# Nanobody replacements at an interface with CSON005956

Target, the CSON005956 protein from Diptera (possibly a single domain of it): MTLARNVTALSGKSAYLSCRVINLGNKTVSFVRHRDLHILTVGTYTYTSDQRFTATYHRDINEWTLQIKWAQKRDAGAYECQISTQPVKSFSIDLNIVGKLHIKQKKISSSNFYLVEY

Starting nanobody: QVQLQESGGGTVQPGGSLKLSCSAAPETNVFDGTVGWFRQAPGQEREFVAGIIRILRSLYYADSVKGRFTISRDNAMNAVYLQMNSVKAEDTAVYYCAARSPSNRRAGPDYFDYWGQGTQVTVSS

Folding the sequences together gives this model.
């Protein structure tokens, strides 16, 4: 059983959405973006024309991970991993994209740099 | 060319039910790919409500409507329906149906090829 979850990523960085699937057998895991019902990946095949999306399978932990490279505000929203069972099983993942905090460099004793959060 | 027509909107009491319809000309196969219902309340962005992706044989629902709304398709009538049950005040919006070709793999915010003009749903006592 997997409940819906929230993932937060920084704008401009990769986002990683994961779905753990036990006893998959010969079934297929697909990732779908809800805002436009766009099929992103089918298995490890990137179905969308947007090459920022890649799905990988981590066999040791039975986990499917969708990577969204260079994530932007427009990528925020609900995504779903879907298992091709009958009936179909699916798990929702909410992606939040945040801007980076305003970080000023702060002097570190040996490097003369500072990190300051406002 | 392809025109989607929504119908069935109106005023409904909280907790009530309403069924929306989206139809296309009988000779078209516009619903063979992806079809979805979207809604937009005043001052808000349009949001996804429910959809069907034919190639995945799957139905999809926004979290806010799961368990209350049901999307369905009638091939004979060339129509798609949204059954709205247990409606709430926050369901008040203009509801749009949209469809896209199964061969359309384009990424971007505007993926749907066809949109209806919208039908108003108002939930009030």
């Amino acid at each position: 059983m997997t409940l819906a979850r929230n993932v937060t990523a920084l704008s401009g960085k990769s986002a990683y959405l994961s779905c753990r699937v036990i006893n998959l057998g010969n079934k297929t895991v697909s990732f779908v973006r809800h805002r436009d019902l766009h099929i992103l990946t089918v298995g490890t095949y990137t179905y969308t024309s947007d090459q920022r999306f890649t799905a990988t399978y981590h066999r040791d932990i039975n986990e499917w991970t969708l990577q969204i490279k260079w994530a932007q505000k427009r990528d925020a929203g609900a995504y779903e991993c879907q298992i091709s069972t009958q009936p179909v099983k699916s798990f929702s993942i909410d992606l939040n994209i945040v801007g980076k905090l305003h970080i000023k460099q702060k002097k570190i004793s040996s490097s003369n740099f500072y990190l300051v959060e406002y | 060319q392809v025109q989607l027509q929504e119908s069935g909107g109106g005023t409904v009491q909280p907790g009530g039910s309403l069924k929306l319809s989206c139809s296309a000309a009988p000779e078209t196969n516009v619903f063979d790919g992806t079809v979805g219902w979207f809604r937009q309340a005043p001052g808000q962005e349009r949001e996804f409500v429910a959809g069907i992706i034919r190639i995945l044989r799957s139905l999809y629902y926004a979290d806010s409507v799961k368990g209350r709304f049901t999307i369905s398709r009638d091939n004979a009538m060339n129509a798609v329906y949204l059954q709205m049950n247990s409606v709430k005040a926050e369901d008040t919006a203009v509801y749009y149906c949209a469809a896209r070709s199964p061969s359309n793999r384009r990424a971007g915010p505007d993926y749907f090829d066809y949109w209806g003009q919208g039908t108003q749903v108002t939930v009030s006592s």

The site comprised target strands bearing Val32, Leu37, Ile39, Glu80 and Gln82, and loops bearing Asp36 and Tyr47. The nanobody's CDR2 covered the strands, while CDR3 lay beside those loops. Residues are numbered sequentially along each chain, not by an antibody scheme.

All structures and binding effects were computed rather than measured. Each mutant was made from, and compared with, the baseline, meaning the best design up to that point.

## CDR2 and Tyr111 of CDR3

G51E placed a carboxylate at a CDR2 glycine that had only grazed target Leu37. The mutant was expected to be a much weaker binder. It could not be placed reliably on the target, perhaps because a long, charged side chain had no room beside the leucine.

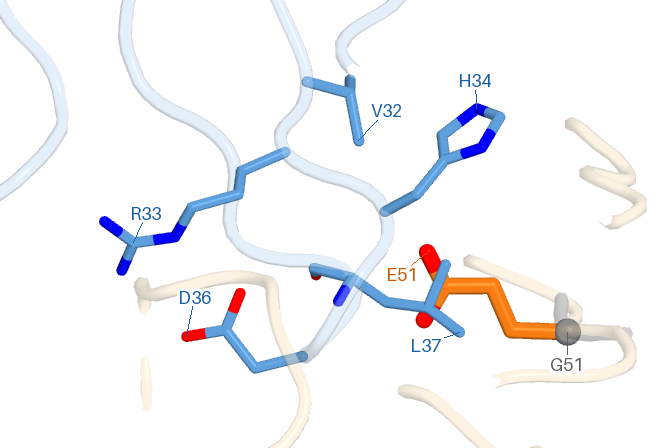
G51E laid onto the earlier design's pose near target Val32, Asp36 and Leu37, with the old side chain gray, the new one orange and target residues blue. In every panel, a dashed line is a polar contact in that particular model; the text counts only contacts that most of the models share.

I55P replaced a CDR2 residue in light contact with target Ile39 and Tyr47. Much weaker binding was predicted, with no dependable arrangement of the complex. Proline restricts the backbone and lacks an amide hydrogen, so it may have distorted the loop.

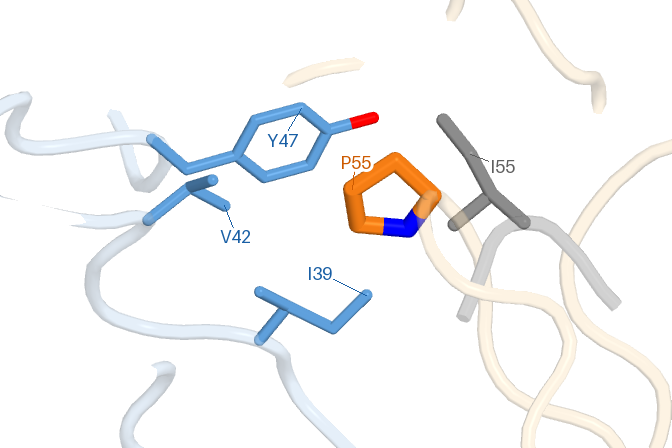
I55P with target Ile39, Val42 and Tyr47.

In L56Y+R106L, the original Leu56 had rested against target Ser30, Ile39 and Gln82, with a backbone hydrogen bond to Gln82; Arg106 of CDR3 had brushed target His38 and Ser49. This pair was expected to bind far more weakly, and its position was uncertain. Tyrosine may have been too bulky for the leucine's niche, though the arginine's loss could also have mattered.

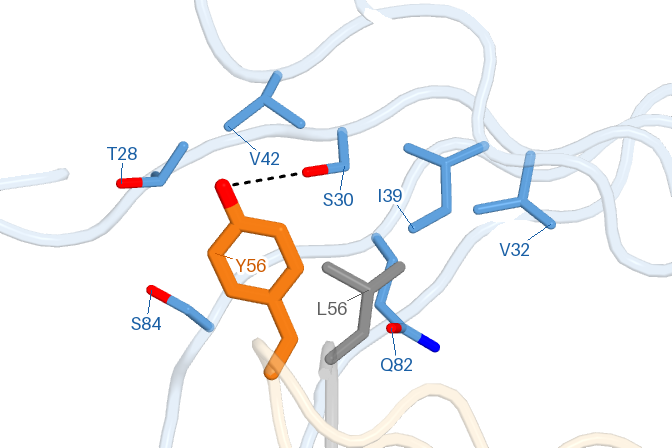
L56Y among target residues including Ser30, Ile39 and Gln82.

G51V+Y111T combined a branched residue at the glycine near target Leu37 with removal of a ring that lay against target Asp36 and His38. The prediction was a much weaker binder with no well-defined placement. Crowding at position 51 and lost aromatic contact were both plausible causes.

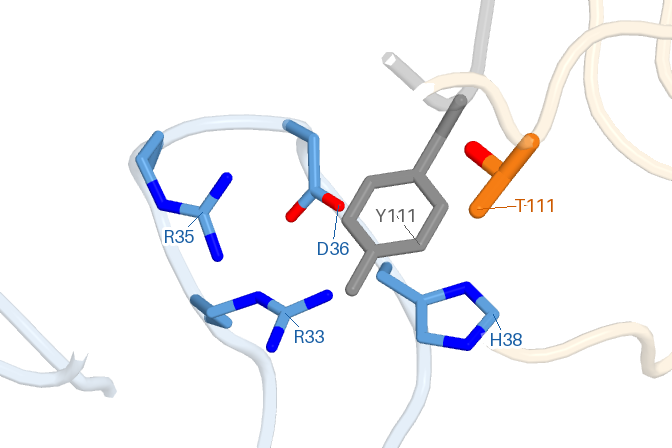
Y111T with target Arg33, Arg35, Asp36 and His38.

I53T+Y111N exchanged the same tyrosine along with Ile53, which had nestled against target Val32, Leu37 and Ile39. Expected binding fell steeply, and no reliable complex emerged. Smaller, polar side chains probably covered these surfaces poorly, but the two effects could not be separated.

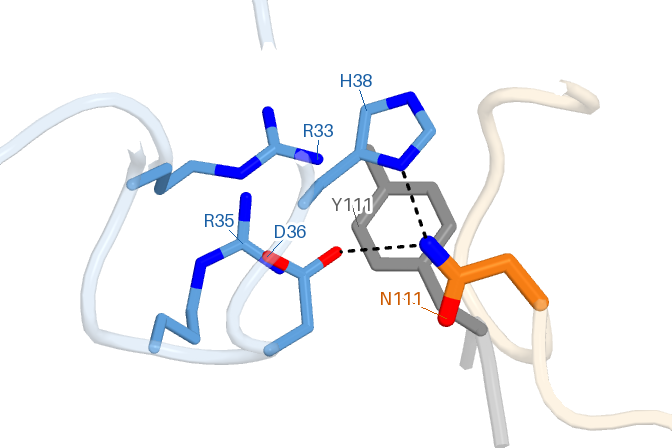
Y111N with target Arg33, Arg35, Asp36 and His38.

## CDR1 and the contacts around target Asp36 and Gln82

V35T swapped a methyl for a hydroxyl at a CDR1 position on the fringe of target Leu37. The mutant was expected to be a much stronger binder and became the baseline. Thr35 itself still made only marginal contact. Elsewhere, nanobody Arg105 gained a hydrogen bond to the backbone of target Tyr47, and nanobody Asp110 a salt bridge with target Arg35. The benefit was presumably indirect, perhaps through the seating of CDR3.

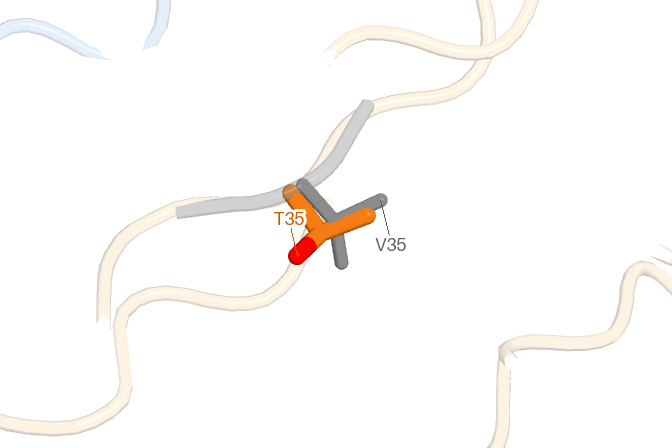
V35T, with no target residue close enough to be drawn.

F112Y added a hydroxyl to a CDR3 ring that sat against target Asp36 and Leu37. A far weaker binder was predicted, so the baseline stood. The tyrosine hydrogen-bonded to the Asp36 backbone, but the ring's close contacts and the salt bridge from nanobody Asp110 disappeared. These losses may have outweighed both the new bond and the end of a like-charge approach between nanobody Asp63 and target Asp94.

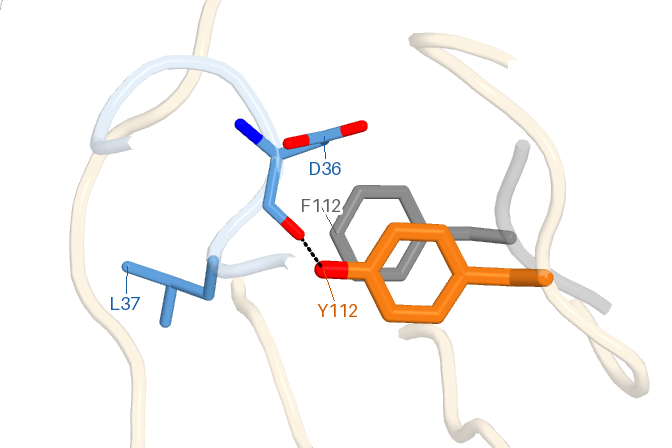
F112Y beside target Asp36 and Leu37.

S58G+S103Y removed a CDR2 serine hydrogen-bonded to target Gln82 and enlarged a CDR3 residue with no persistent target contact. Stronger binding was expected, and both replacements were carried forward. Gly58 only skimmed Gln82, and Tyr103 made no lasting contact. Nanobody Ala107 now met target His38, and the Gly108 backbone hydrogen-bonded to target Asp36, although the Asp110 salt bridge was lost. A shift in CDR3 may have helped, but neither replacement could be credited individually.

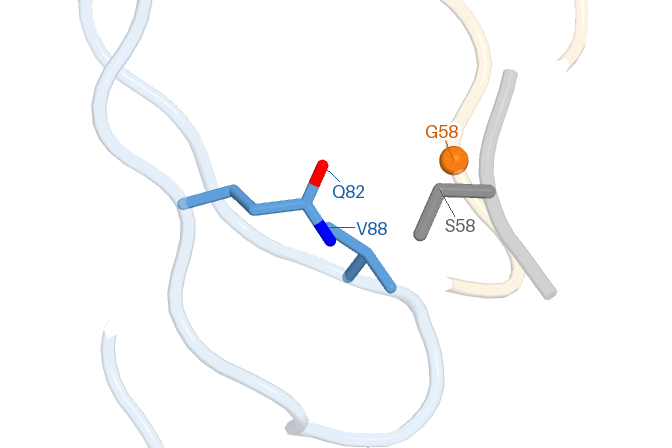
S58G near target Gln82 and Val88.

L56I+R106I+P109S altered the leucine lying against target Ser30, Ile39 and Gln82, plus CDR3 residues that lightly touched target His38 and Asp36, respectively. The mutant was expected to be a weaker binder. Ile56 kept the Ile39 contact and the backbone bond to Gln82, but its side chain no longer fitted against Ser30 or Gln82. Ile106 and Ser109 stayed peripheral, and the Gly108 bond vanished. These losses apparently outweighed a restored Asp110 salt bridge and new contacts from nanobody Arg57 to target Thr85 and Val88.

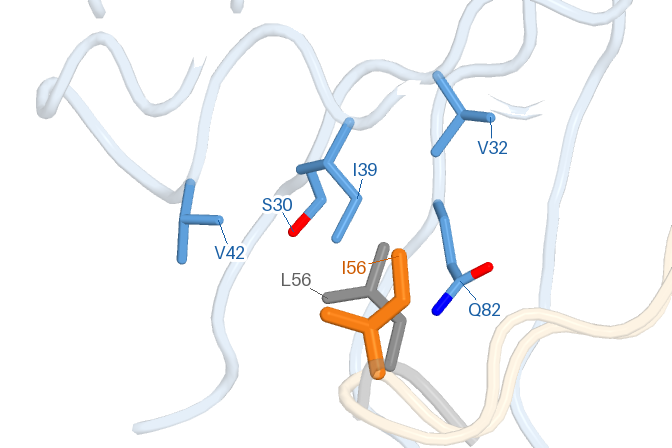
L56I among target residues including Ser30, Ile39 and Gln82.

## Tyr60 of CDR2 and the CDR3 face

I55G+Y60R changed Ile55, at the edge of target Ile39 and Tyr47, and Tyr60, which spanned target Val32, Leu37, Glu80 and Gln82 and hydrogen-bonded to Gln82. Much weaker binding was predicted, with no trustworthy orientation. Glycine might have loosened the loop, while arginine lacked the ring that had covered the strands.

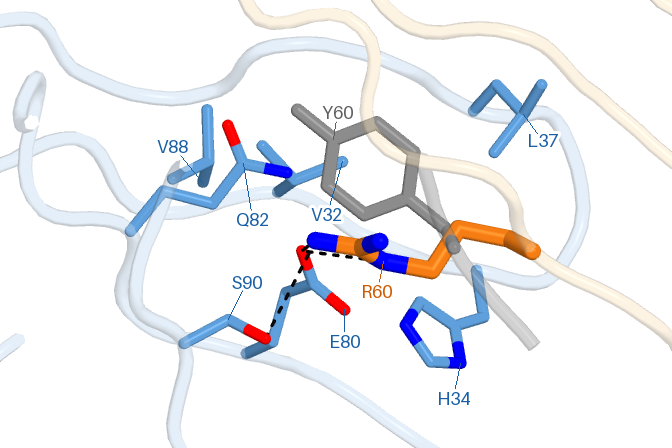
Y60R among target residues including Val32, Leu37, Glu80 and Gln82.

L56W+Y60H put different rings at two positions flanking target Gln82, where leucine had also met target Ile39 and tyrosine target Val32 and Leu37. This mutant was expected to be a far weaker binder and could not be positioned with confidence. Tryptophan may have been too large, or histidine too short and polar.

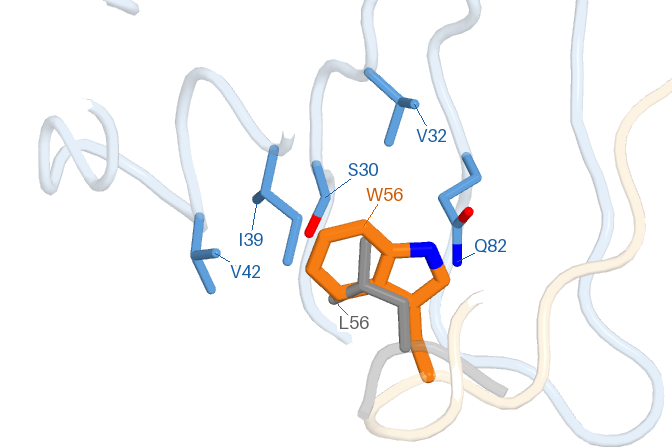
L56W laid onto the earlier design's pose, near target Ser30, Ile39 and Gln82.

F112Y was tried again, now on the baseline containing Gly58 and Tyr103, where Phe112 still adjoined target Asp36 and Leu37. The expectation was weaker binding. Tyr112 lay against Asp36 and bonded to its backbone, and nanobody Pro102, Arg105 and Tyr111 gained contacts with target Tyr47, Tyr45 and Leu37, respectively. However, nanobody Arg100 lost its hydrogen bonds to the Asp36 and Leu37 backbone, and Arg105 its bond to the Tyr47 backbone. The hydroxyl seemed to disturb neighboring CDR3 interactions.

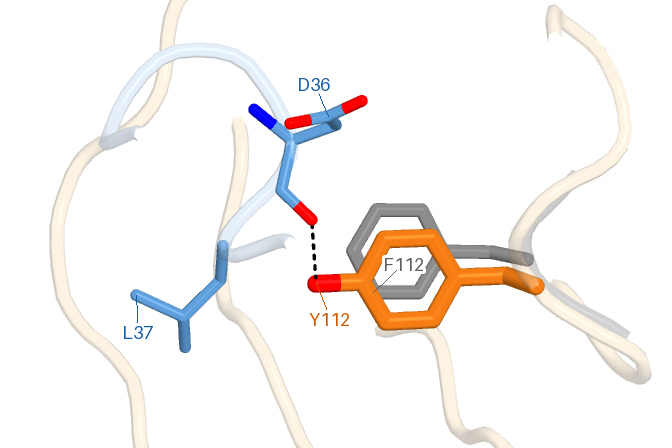
F112Y with target Asp36 and Leu37.

G51S+I52V+R100S replaced two CDR2 residues bordering target Leu37 and the arginine bonded to the backbone of target Asp36 and Leu37. A much weaker binder was expected, and the complex was poorly defined. Serine probably could not reach the arginine's partners, although every mutant that gave up Gly51 had fared similarly.

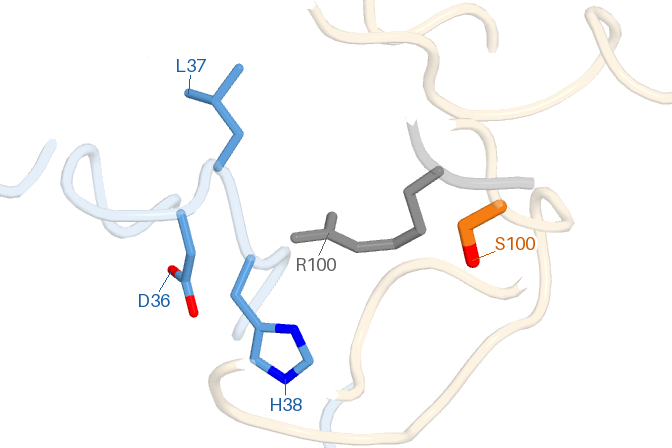
R100S with target Asp36, Leu37 and His38.

Y60R alone removed the ring that covered target Val32, Leu37, Glu80 and Gln82. Predicted binding was far weaker, and no reliable placement was found. This replacement therefore sufficed to explain the result of I55G+Y60R. Any attraction to Glu80 apparently could not make up for the ring's flat surface and its hydroxyl bond to Gln82.

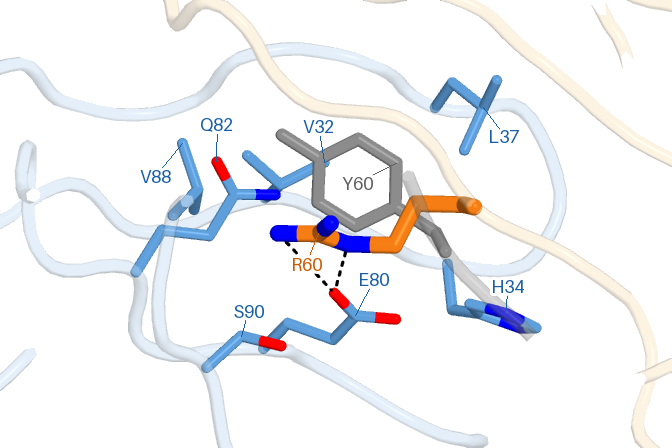
Y60R with target residues including Val32, Leu37, Glu80 and Gln82.

S101K+P109L+F112Y changed three CDR3 residues: Ser101 had no stable target contact, Pro109 grazed target Asp36, and Phe112 lay against target Asp36 and Leu37. The mutant was expected to be a stronger binder, and all three replacements were kept. Lys101 made no steady contact, but Leu109 and Tyr112 both pressed against Asp36, and Tyr112 bonded to the backbone of Asp36 and Leu37. Nanobody Phe38 also reached Asp36, while Ile55 settled against target Ile39 and Tyr47. Arg100 lost its bond to Leu37, Arg105 its bond to Tyr47, and Ala107 its contact with His38. Since F112Y alone had been unfavorable on this baseline, one or both companions presumably accommodated the tyrosine or offset its cost.

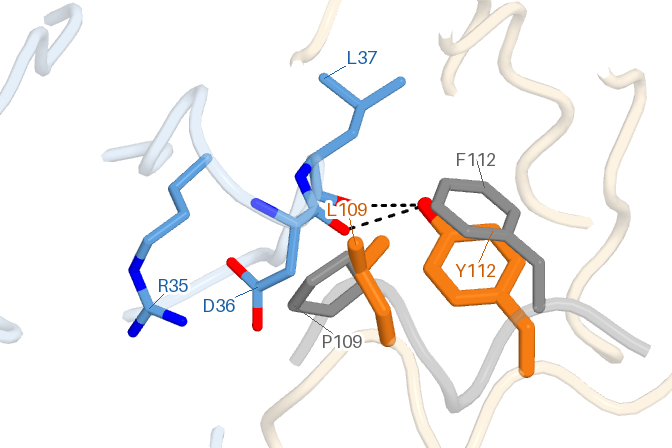
F112Y and P109L with target Arg35, Asp36 and Leu37.

## The whole interface

The best design carried V35T+S58G+S101K+S103Y+P109L+F112Y. It had a confidently modelled interface and was expected to be a much stronger binder than the starting nanobody.

Final nanobody: QVQLQESGGGTVQPGGSLKLSCSAAPETNVFDGTTGWFRQAPGQEREFVAGIIRILRGLYYADSVKGRFTISRDNAMNAVYLQMNSVKAEDTAVYYCAARKPYNRRAGLDYYDYWGQGTQVTVSS

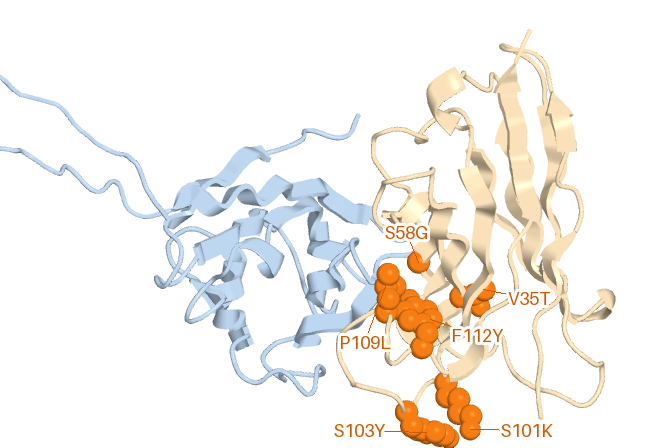
The final complex, with the target pale blue, the nanobody pale orange and side chains that differ from the start as orange spheres.

Over the target's Val32, Leu37 and Ile39 surface and neighboring Gln82, the predictions favored aliphatic side chains at nanobody positions 53, 55 and 56, and tyrosine at 60. Nanobody Thr34 and Phe48 also enclosed Leu37. Around target Asp36, they favored hydrogen-bond donors from Arg100, Tyr112 and the Gly108 backbone, with nonpolar contact from Phe38 and Leu109. Nanobody Arg105 lay along the target loop bearing Tyr45 and Tyr47. Threonine was preferred to valine at 35, despite making little contact.

The predictions argued against glutamate at 51, proline at 55, arginine at 60, and tyrosine at 112 without its accompanying CDR3 replacements. Combined mutants gave less direct grounds to avoid other side chains at 51, large rings or isoleucine at 56, histidine at 60, and small polar residues at 53, 100 and 111.